User: The target is a DUF2147 domain-containing protein from Gammaproteobacteria.

Target sequence: MLRFLVSSFILVASIFSAQAKGDCDISGIWNHSDKPAKLLIDLNKAEATVYSHDNHMKAVGLVVLKAVKPASHASLWDAQMYSAEDDSFVDVQITSKDCNQLNVVYQGDKVLNLVR

Starting minibinder: MRALERLEMEVEDSEGKKIVLIIEQTEDGSLRLRIRINGDEFVIPDDEDLEEKLDEVLRRFGISSSDAERILKAARRLLERFILDFLVQ

Folding the sequences together gives this model.
């Protein structure tokens, strides 16, 4: 008489693999706040790539952010951003404001601002 | 935070020739590649085919095909680093 209890545990495990998208879906095309460039955030690939750059078409497809994942707060994301100084990816946090502005923060400094 | 004004690297061919590659931004916002080999200096503006022109310069100095391919790859990477810094700064 215990066969139906086993089915319940399988469903619970499925729920833990999904982060709720309650407040903001940050996927899509974002404008750089200061430069003639757009980034594409693709949460399925956990990446942000150059979508367009008016002055540097060879930049299209270059990876700016990788390992993008939800953090402990719905408006907070962890990621790794390319650092040209180090020629490597460094740990950053992404904060969203009103779902229309993203700030990428490295060691307390705002290093990238995106708007849509 | 300030964007990089130029980014440079030194590469060496299999015969020990030293090639310095420099990516820099001009005052009008375009990019150019500066190449230094044996004290000679060549400038390739962004409105030209950078890879084709760089290959022509390397061949002029007797750089082997395999070394030239490696140096072209390094130059492409250097350009990507500079563009990414420019975009995220």
């Amino acid at each position: 008489m215990l066969r139906f209890l086993v089915s319940s545990f399988i469903l619970v495990a499925s729920i833990f693999s999904a982060q709720a998208k309650g407040d903001c879906d940050i996927s899509g095309i974002w404008n750089h706040s200061d430069k003639p460039a757009k980034l594409l955030i693709d949460l399925n690939k956990a990446e942000a790539t150059v979508y367009s750059h008016d002055n540097h078409m060879k930049a299209v497809g270059l990876v700016v952010l990788k390992a993008v994942k939800p953090a402990s707060h719905a408006s907070l994301w962890d990621a790794q951003m390319y650092s040209a100084e180090d020629d490597s990816f460094v740990d950053v946090q992404i904060t969203s404001k009103d779902c229309n502005q993203l700030n990428v923060v490295y060691q307390g400094d705002k290093v990238l601002n995106l708007v849509r | 935070m300030r964007a990089l004004e130029r980014l440079e690297m030194e590469v060496e061919d299999s015969e020990g020739k030293k090639i310095v590659l420099i990516i820099e931004q001009t005052e009008d916002g375009s990019l150019r590649l500066r190449i230094r080999i044996n004290g000679d200096e060549f400038v390739i503006p962004d409105d030209e085919d950078l890879e084709e022109k760089l290959d022509e310069v390397l061949r002029r100095f007797g750089i082997s095909s395999s070394d030239a391919e490696r140096i072209l790859k390094a130059a492409r990477r250097l350009l990507e680093r500079f563009i990414l810094d420019f975009l995220v700064q």

All structures and binding effects here are computed predictions, not laboratory measurements.

Does binding survive the binder substitutions Leu50→Phe + Glu80→Pro + Leu84→Phe + Leu87→Phe intact?

Expert: No, it is predicted to weaken, so the starting sequence remains the working design. Originally, binder Glu80 and Leu84 rest against target Leu62, and Leu87 against target Val50 and His53. The mutant cannot be placed reliably. Proline may disrupt the binder's second helix, or the phenylalanines may crowd the interface.

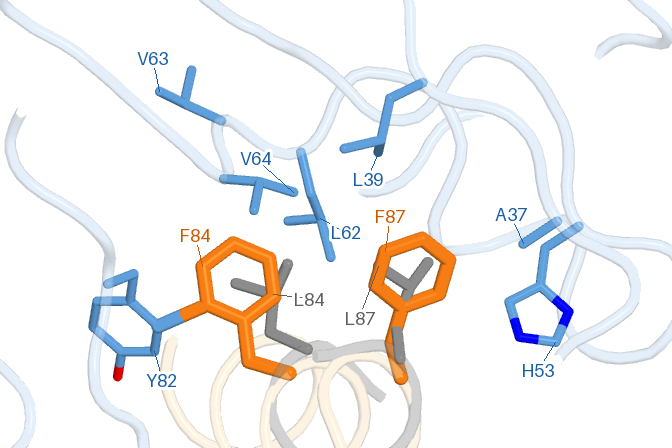
Leu87→Phe and Leu84→Phe near target His53, Leu62 and Tyr82, with old side chains gray, new ones orange and target residues blue. Throughout, dashed lines are the polar contacts of just the one model drawn; the discussion ignores those that don't recur across predictions.

User: I'm curious whether Arg77→His + Phe86→Met holds the target more firmly than the working design does.

Expert: Yes, far more firmly in the prediction, and this becomes the working design. His77 hydrogen-bonds to target Asp87, replacing arginine's salt bridge there and its contacts with target Tyr82. Met86 trades a backbone hydrogen bond to target Lys35 for packing against target His56. Binder Leu87 also gains packing, and Gln89 pairs backbones with target Val111, so the benefit may come from the whole C-terminal end settling better.

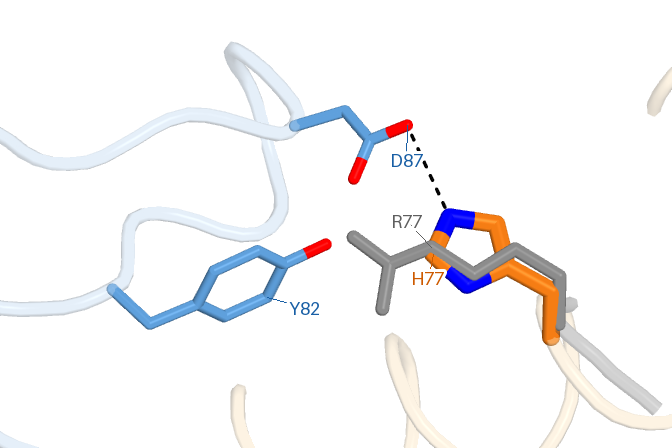
Arg77→His beside target Tyr82 and Asp87.

User: Does Glu48→Phe + Ile83→Leu + Leu84→Ala + Met86→Ser sacrifice binding strength?

Expert: Yes, much predicted strength is sacrificed. Binder Ala84 still meets target Tyr82 but no longer reaches target Leu62, and Ser86 loses methionine's contact with target His56. Leu83 touches more of the target, which apparently cannot make up for shortening two hydrophobic side chains.

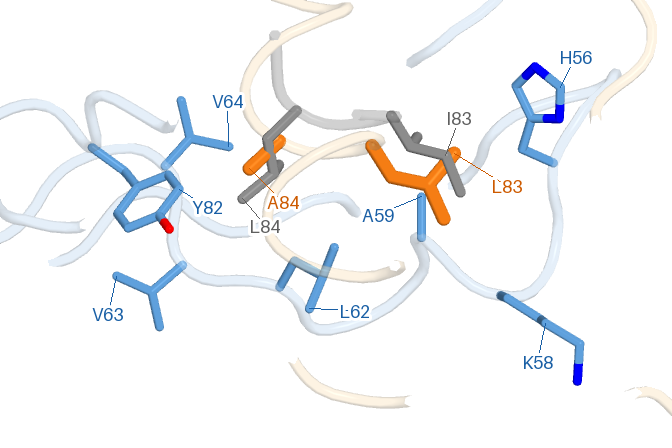
Ile83→Leu and Leu84→Ala near target His56, Lys58, Leu62 and Tyr82.

User: Thinking about Glu80→Met + Arg81→His for the binder. Worth it?

Expert: Probably not; binding is predicted to fall sharply. In the working design, Glu80 lies against target Leu62, while Arg81 forms a salt bridge with target Asp87. Both charges disappear, but without a dependable pose for the mutant, the cause stays unclear.

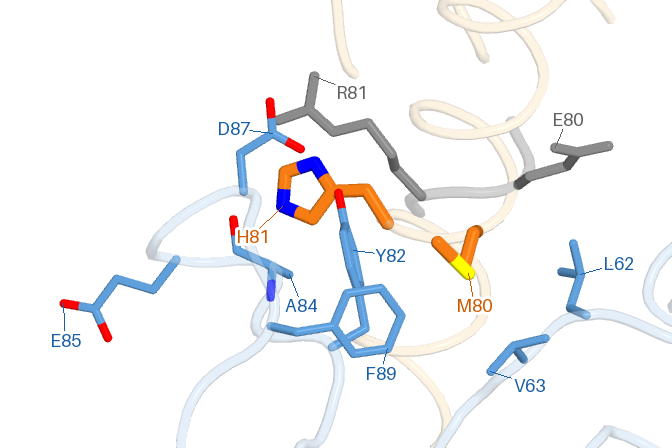
Arg81→His and Glu80→Met near target Leu62, Tyr82 and Asp87.

User: I need a binder at least as good as the working design. Does Met1→Leu + Ala3→Lys + Leu4→Met + Asp55→Phe clear that bar?

Expert: Yes, it is predicted to surpass it, and all four substitutions carry forward. Leu1 keeps methionine's hydrophobic contacts with target Met81 and Tyr106, while binder position 4 shifts from target Ala84 to Glu85. Lys3 and Phe55 make no lasting contact with the target, so the interface offers little explanation for the gain.

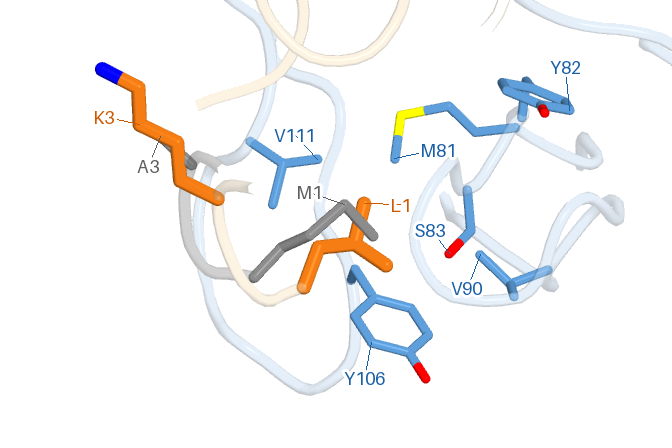
Met1→Leu and Ala3→Lys, shown with target Met81, Tyr106 and Val111.

User: Does binding survive Arg81→Ala + Gln89→Asn intact?

Expert: Yes, predicted binding is about the same, and the working design stays. Binder Ala81 still touches target Tyr82 but gives up arginine's hydrogen bonds and its salt bridge to target Asp87. Asn89 loses the backbone pairing with target Val111. Those bonds may be dispensable, or offset by a new backbone hydrogen bond between binder Arg2 and target Glu85.

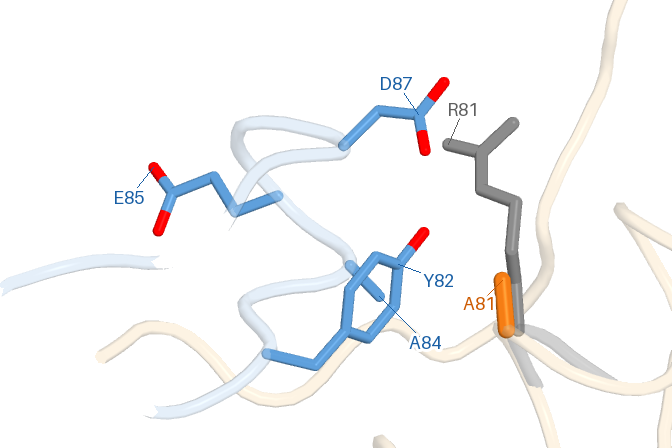
Arg81→Ala beside target Tyr82, Ala84 and Asp87.

User: I'd like to know whether Leu1→Val + Met4→Tyr + His77→Asn + Glu80→Val leaves the target more firmly bound.

Expert: No, it is modelled as far less firmly bound. Val1 loses leucine's contacts with target Met81 and Tyr106, and Asn77 lets go of target Asp87. Both may be too short to reach. Tyr4 adds a hydrogen bond to target Glu85 and Val80 still meets target Leu62, apparently without compensating.

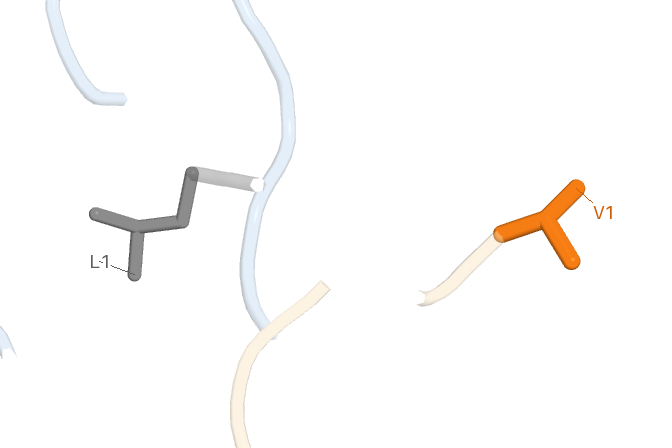
Leu1→Val, with the old binder overlaid on the new pose and no target residue near enough to draw.

User: Does Asp46→Glu + Arg81→Trp + Leu84→Met + Val88→Ile cost binding strength?

Expert: Yes, the predicted cost is large. Binder positions 46 and 81 lose their salt bridges to target Lys58 and Asp87, respectively, and bulky Trp81 rests on target Ala84 without contacting target Tyr82. Binder Met84 and Ile88 both newly reach target Val64, but the losses seem to outweigh this extra hydrophobic contact.

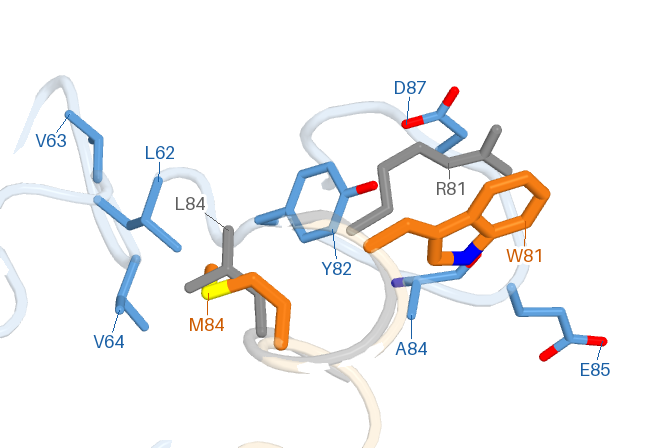
Arg81→Trp and Leu84→Met near target Val64, Tyr82, Ala84 and Asp87.

User: Considering Arg2→Lys + Leu79→Val + Arg81→Ala + Val88→Met. Worth it?

Expert: Probably, yes. A gain in binding is predicted, making this the working design. Lys2 replaces a salt bridge to target Glu85 with packing and a backbone hydrogen bond. Binder Ala81 keeps only target Tyr82, Val79 draws back from target Lys58, and Met88 stays against target Met81. Binder Leu1 now also reaches target Val90 and Val111, which may help despite binder Lys3 approaching the like-charged target Lys35. No single substitution can take the credit.

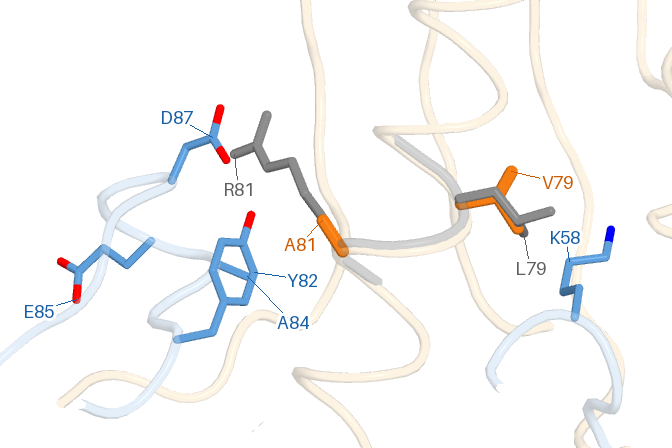
Arg81→Ala and Leu79→Val near target Lys58, Tyr82 and Asp87.

User: I need to at least match the working design. Does Leu1→Glu + Asp46→Ala + Ile83→Thr + Asp85→Gln manage that?

Expert: No, it is predicted to fall far short, with no trustworthy pose. Glu1 would bring a charge to where leucine nestles against target Val90, Tyr106 and Val111. Ala46 cannot form the salt bridge to target Lys58, and Thr83 offers target His56 less hydrophobic surface. Any of these could contribute.

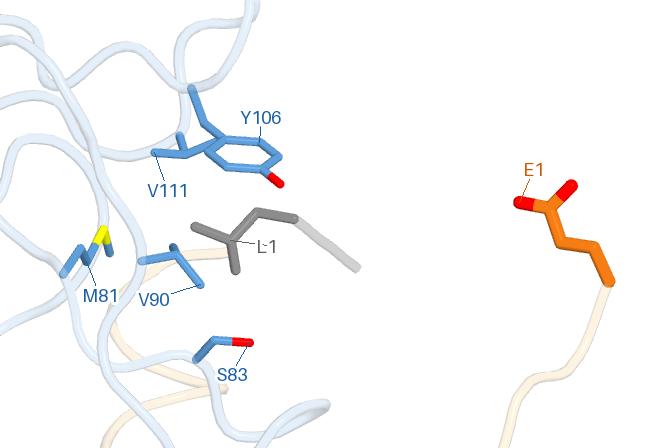
Leu1→Glu overlaid on the earlier pose, near target Val90, Tyr106 and Val111.

User: Does binding come through Glu15→Asp + Phe42→Tyr + Arg70→Val + Gln89→Asn intact?

Expert: Yes, it is predicted to hold about level, so the working design stands. The first three positions have no stable target contact before or after. Asn89 loses glutamine's hydrogen bonds to target Ser33, Asp34 and Asn113, but keeps the backbone pairing with target Val111 and bonds to the backbone of target Lys110. This end seems to tolerate different polar arrangements.

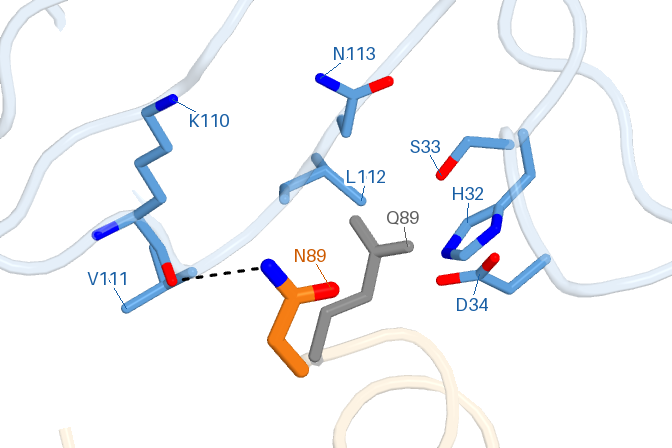
Gln89→Asn near target Ser33, Asp34, Lys110, Val111 and Asn113.

User: I wonder whether Glu80→Gln + Ala81→Pro grips the target more firmly.

Expert: No, the predicted grip is far weaker. Binder Glu80 and Ala81 normally touch target Leu62 and Tyr82, but the mutant finds no convincing placement. Proline lacks the backbone hydrogen that a helix needs, so distortion is plausible, although Gln80 may also matter.

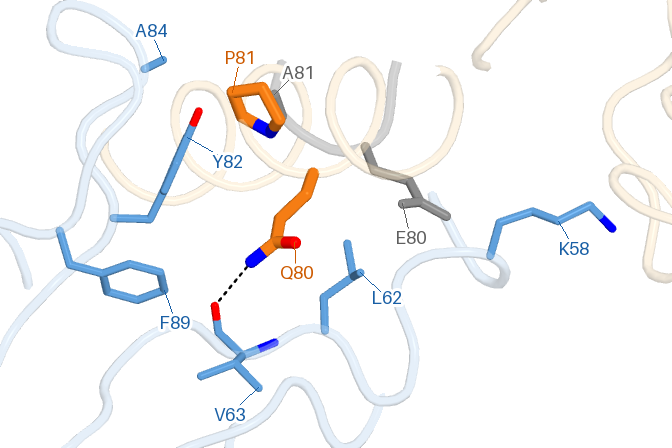
Glu80→Gln and Ala81→Pro near target Leu62 and Tyr82.

User: Does Lys2→Tyr + His77→Leu + Ala81→Ile + Leu87→Ser give up binding strength?

Expert: Yes, a great deal by prediction, and the mutant's pose is uncertain. Leu77 cannot reproduce histidine's hydrogen bond to target Asp87, and the small binder Ser87 would probably lose leucine's packing against target His32 and Lys35. These effects cannot be separated from those of the other two substitutions.

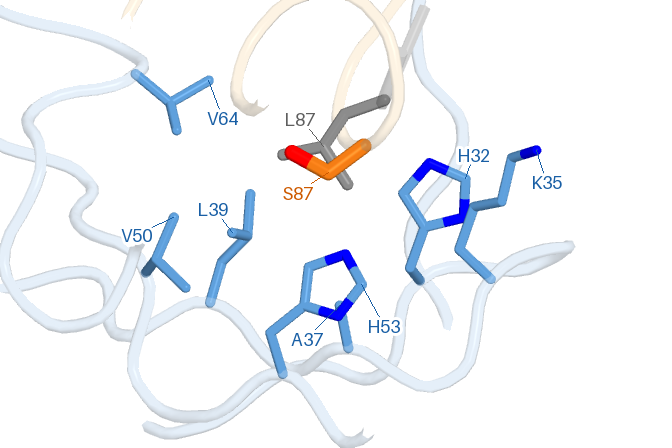
Leu87→Ser overlaid on the earlier pose, near target His32, Lys35 and Val50.

User: Thinking about Met4→Val + Leu7→Phe + Ala81→Ile + Met88→Gln. Worthwhile?

Expert: Probably not; a steep drop in binding is expected. Val4 and Phe7 only graze target Ala84 or Glu85, where their predecessors pack. Binder Ile81 keeps target Tyr82, and Gln88 keeps target Met81 while adding a hydrogen bond to the target's Tyr82 backbone. However, binder Leu1 loses target Val90 and His77 loses target Asp87, suggesting a poorer fit overall.

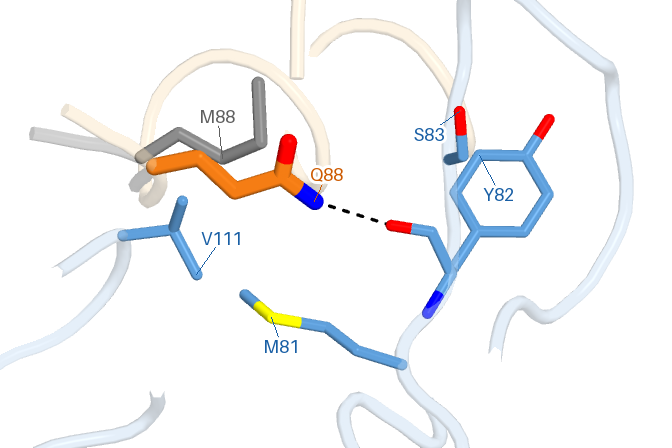
Met88→Gln beside target Met81, Tyr82 and Val111.

User: The working design is my minimum. Does Val79→Trp + Ile83→Gln meet it?

Expert: No, predicted binding falls far below it, and no reliable complex emerges. Binder Ile83 lies against target His56 and Lys58, where polar glutamine may pack poorly. Val79 only brushes that lysine, and a much larger tryptophan might crowd it.

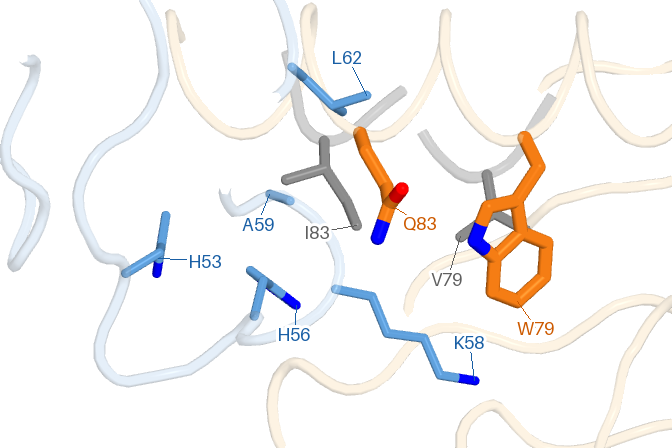
Ile83→Gln and Val79→Trp near target His56, Lys58 and Ala59.

User: Does binding survive Leu7→Ile + Arg36→Ile?

Expert: Yes, essentially intact in the prediction, and the working design is unchanged. Ile7 loosens leucine's contact with target Ala84, while binder position 36 has no persistent target contact either way. The packing at position 7 therefore looks peripheral.

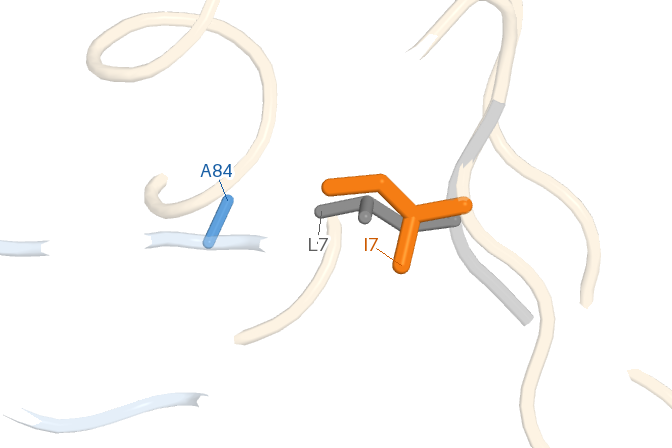
Leu7→Ile beside target Ala84.

User: I'm curious whether Leu84→Glu + Met86→Leu leaves the target bound more firmly.

Expert: No, far less firmly, according to the prediction, with no well-defined pose. Binder Leu84 sits against target Leu62 and Tyr82, where burying glutamate's charge would probably be costly. Branched Leu86 may also fit target His56 less well than flexible methionine does.

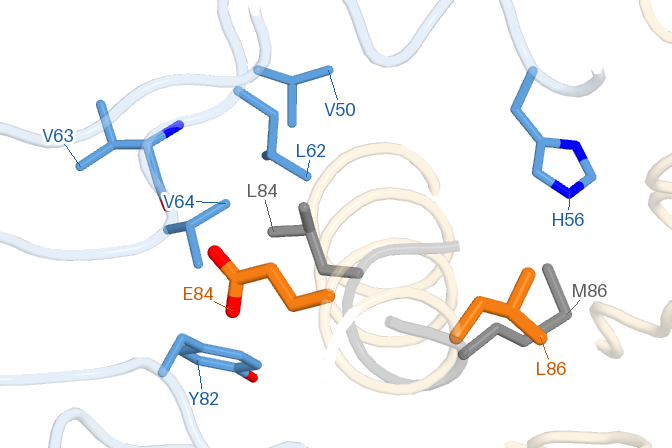
Leu84→Glu and Met86→Leu near target His56, Leu62 and Tyr82.

User: Which design is best overall?

Expert: The working design, which is predicted to bind far better than the start. It carries Met1→Leu + Arg2→Lys + Ala3→Lys + Leu4→Met + Asp55→Phe + Arg77→His + Leu79→Val + Arg81→Ala + Phe86→Met + Val88→Met.

Final sequence: LKKMERLEMEVEDSEGKKIVLIIEQTEDGSLRLRIRINGDEFVIPDDEDLEEKLFEVLRRFGISSSDAERILKAARHLVEAFILDMLMQ

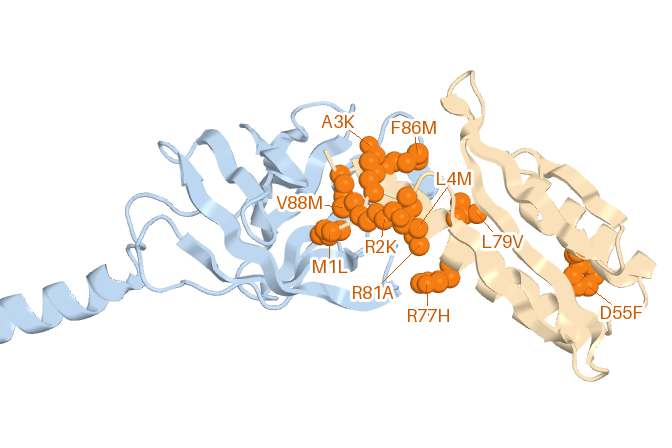
The final complex, with the target pale blue, the binder pale orange and side chains that differ from the start as orange spheres.

User: What does this target want from a binder?

Expert: The predictions favor an interface carried by the binder's second helix and both chain ends, though each preference is inferred from combined substitutions. Hydrophobic side chains suit most of it: Leu1 against target Val90, Tyr106 and Val111; Ile83 and Met86 against target His56; Leu84 against target Leu62 and Tyr82; Leu87 against target His32 and Lys35; and Met88 against target Met81.

They also favor keeping binder His77 hydrogen-bonded to target Asp87, acidic Asp46 paired with target Lys58, and Glu80 beside target Leu62. Alanine suffices at binder position 81, and position 89 accepts glutamine or asparagine.

They disfavor proline in the second helix, charge at binder positions 1 and 84, small or polar replacements for the hydrophobic contacts, and aromatic or branched side chains at binder position 81.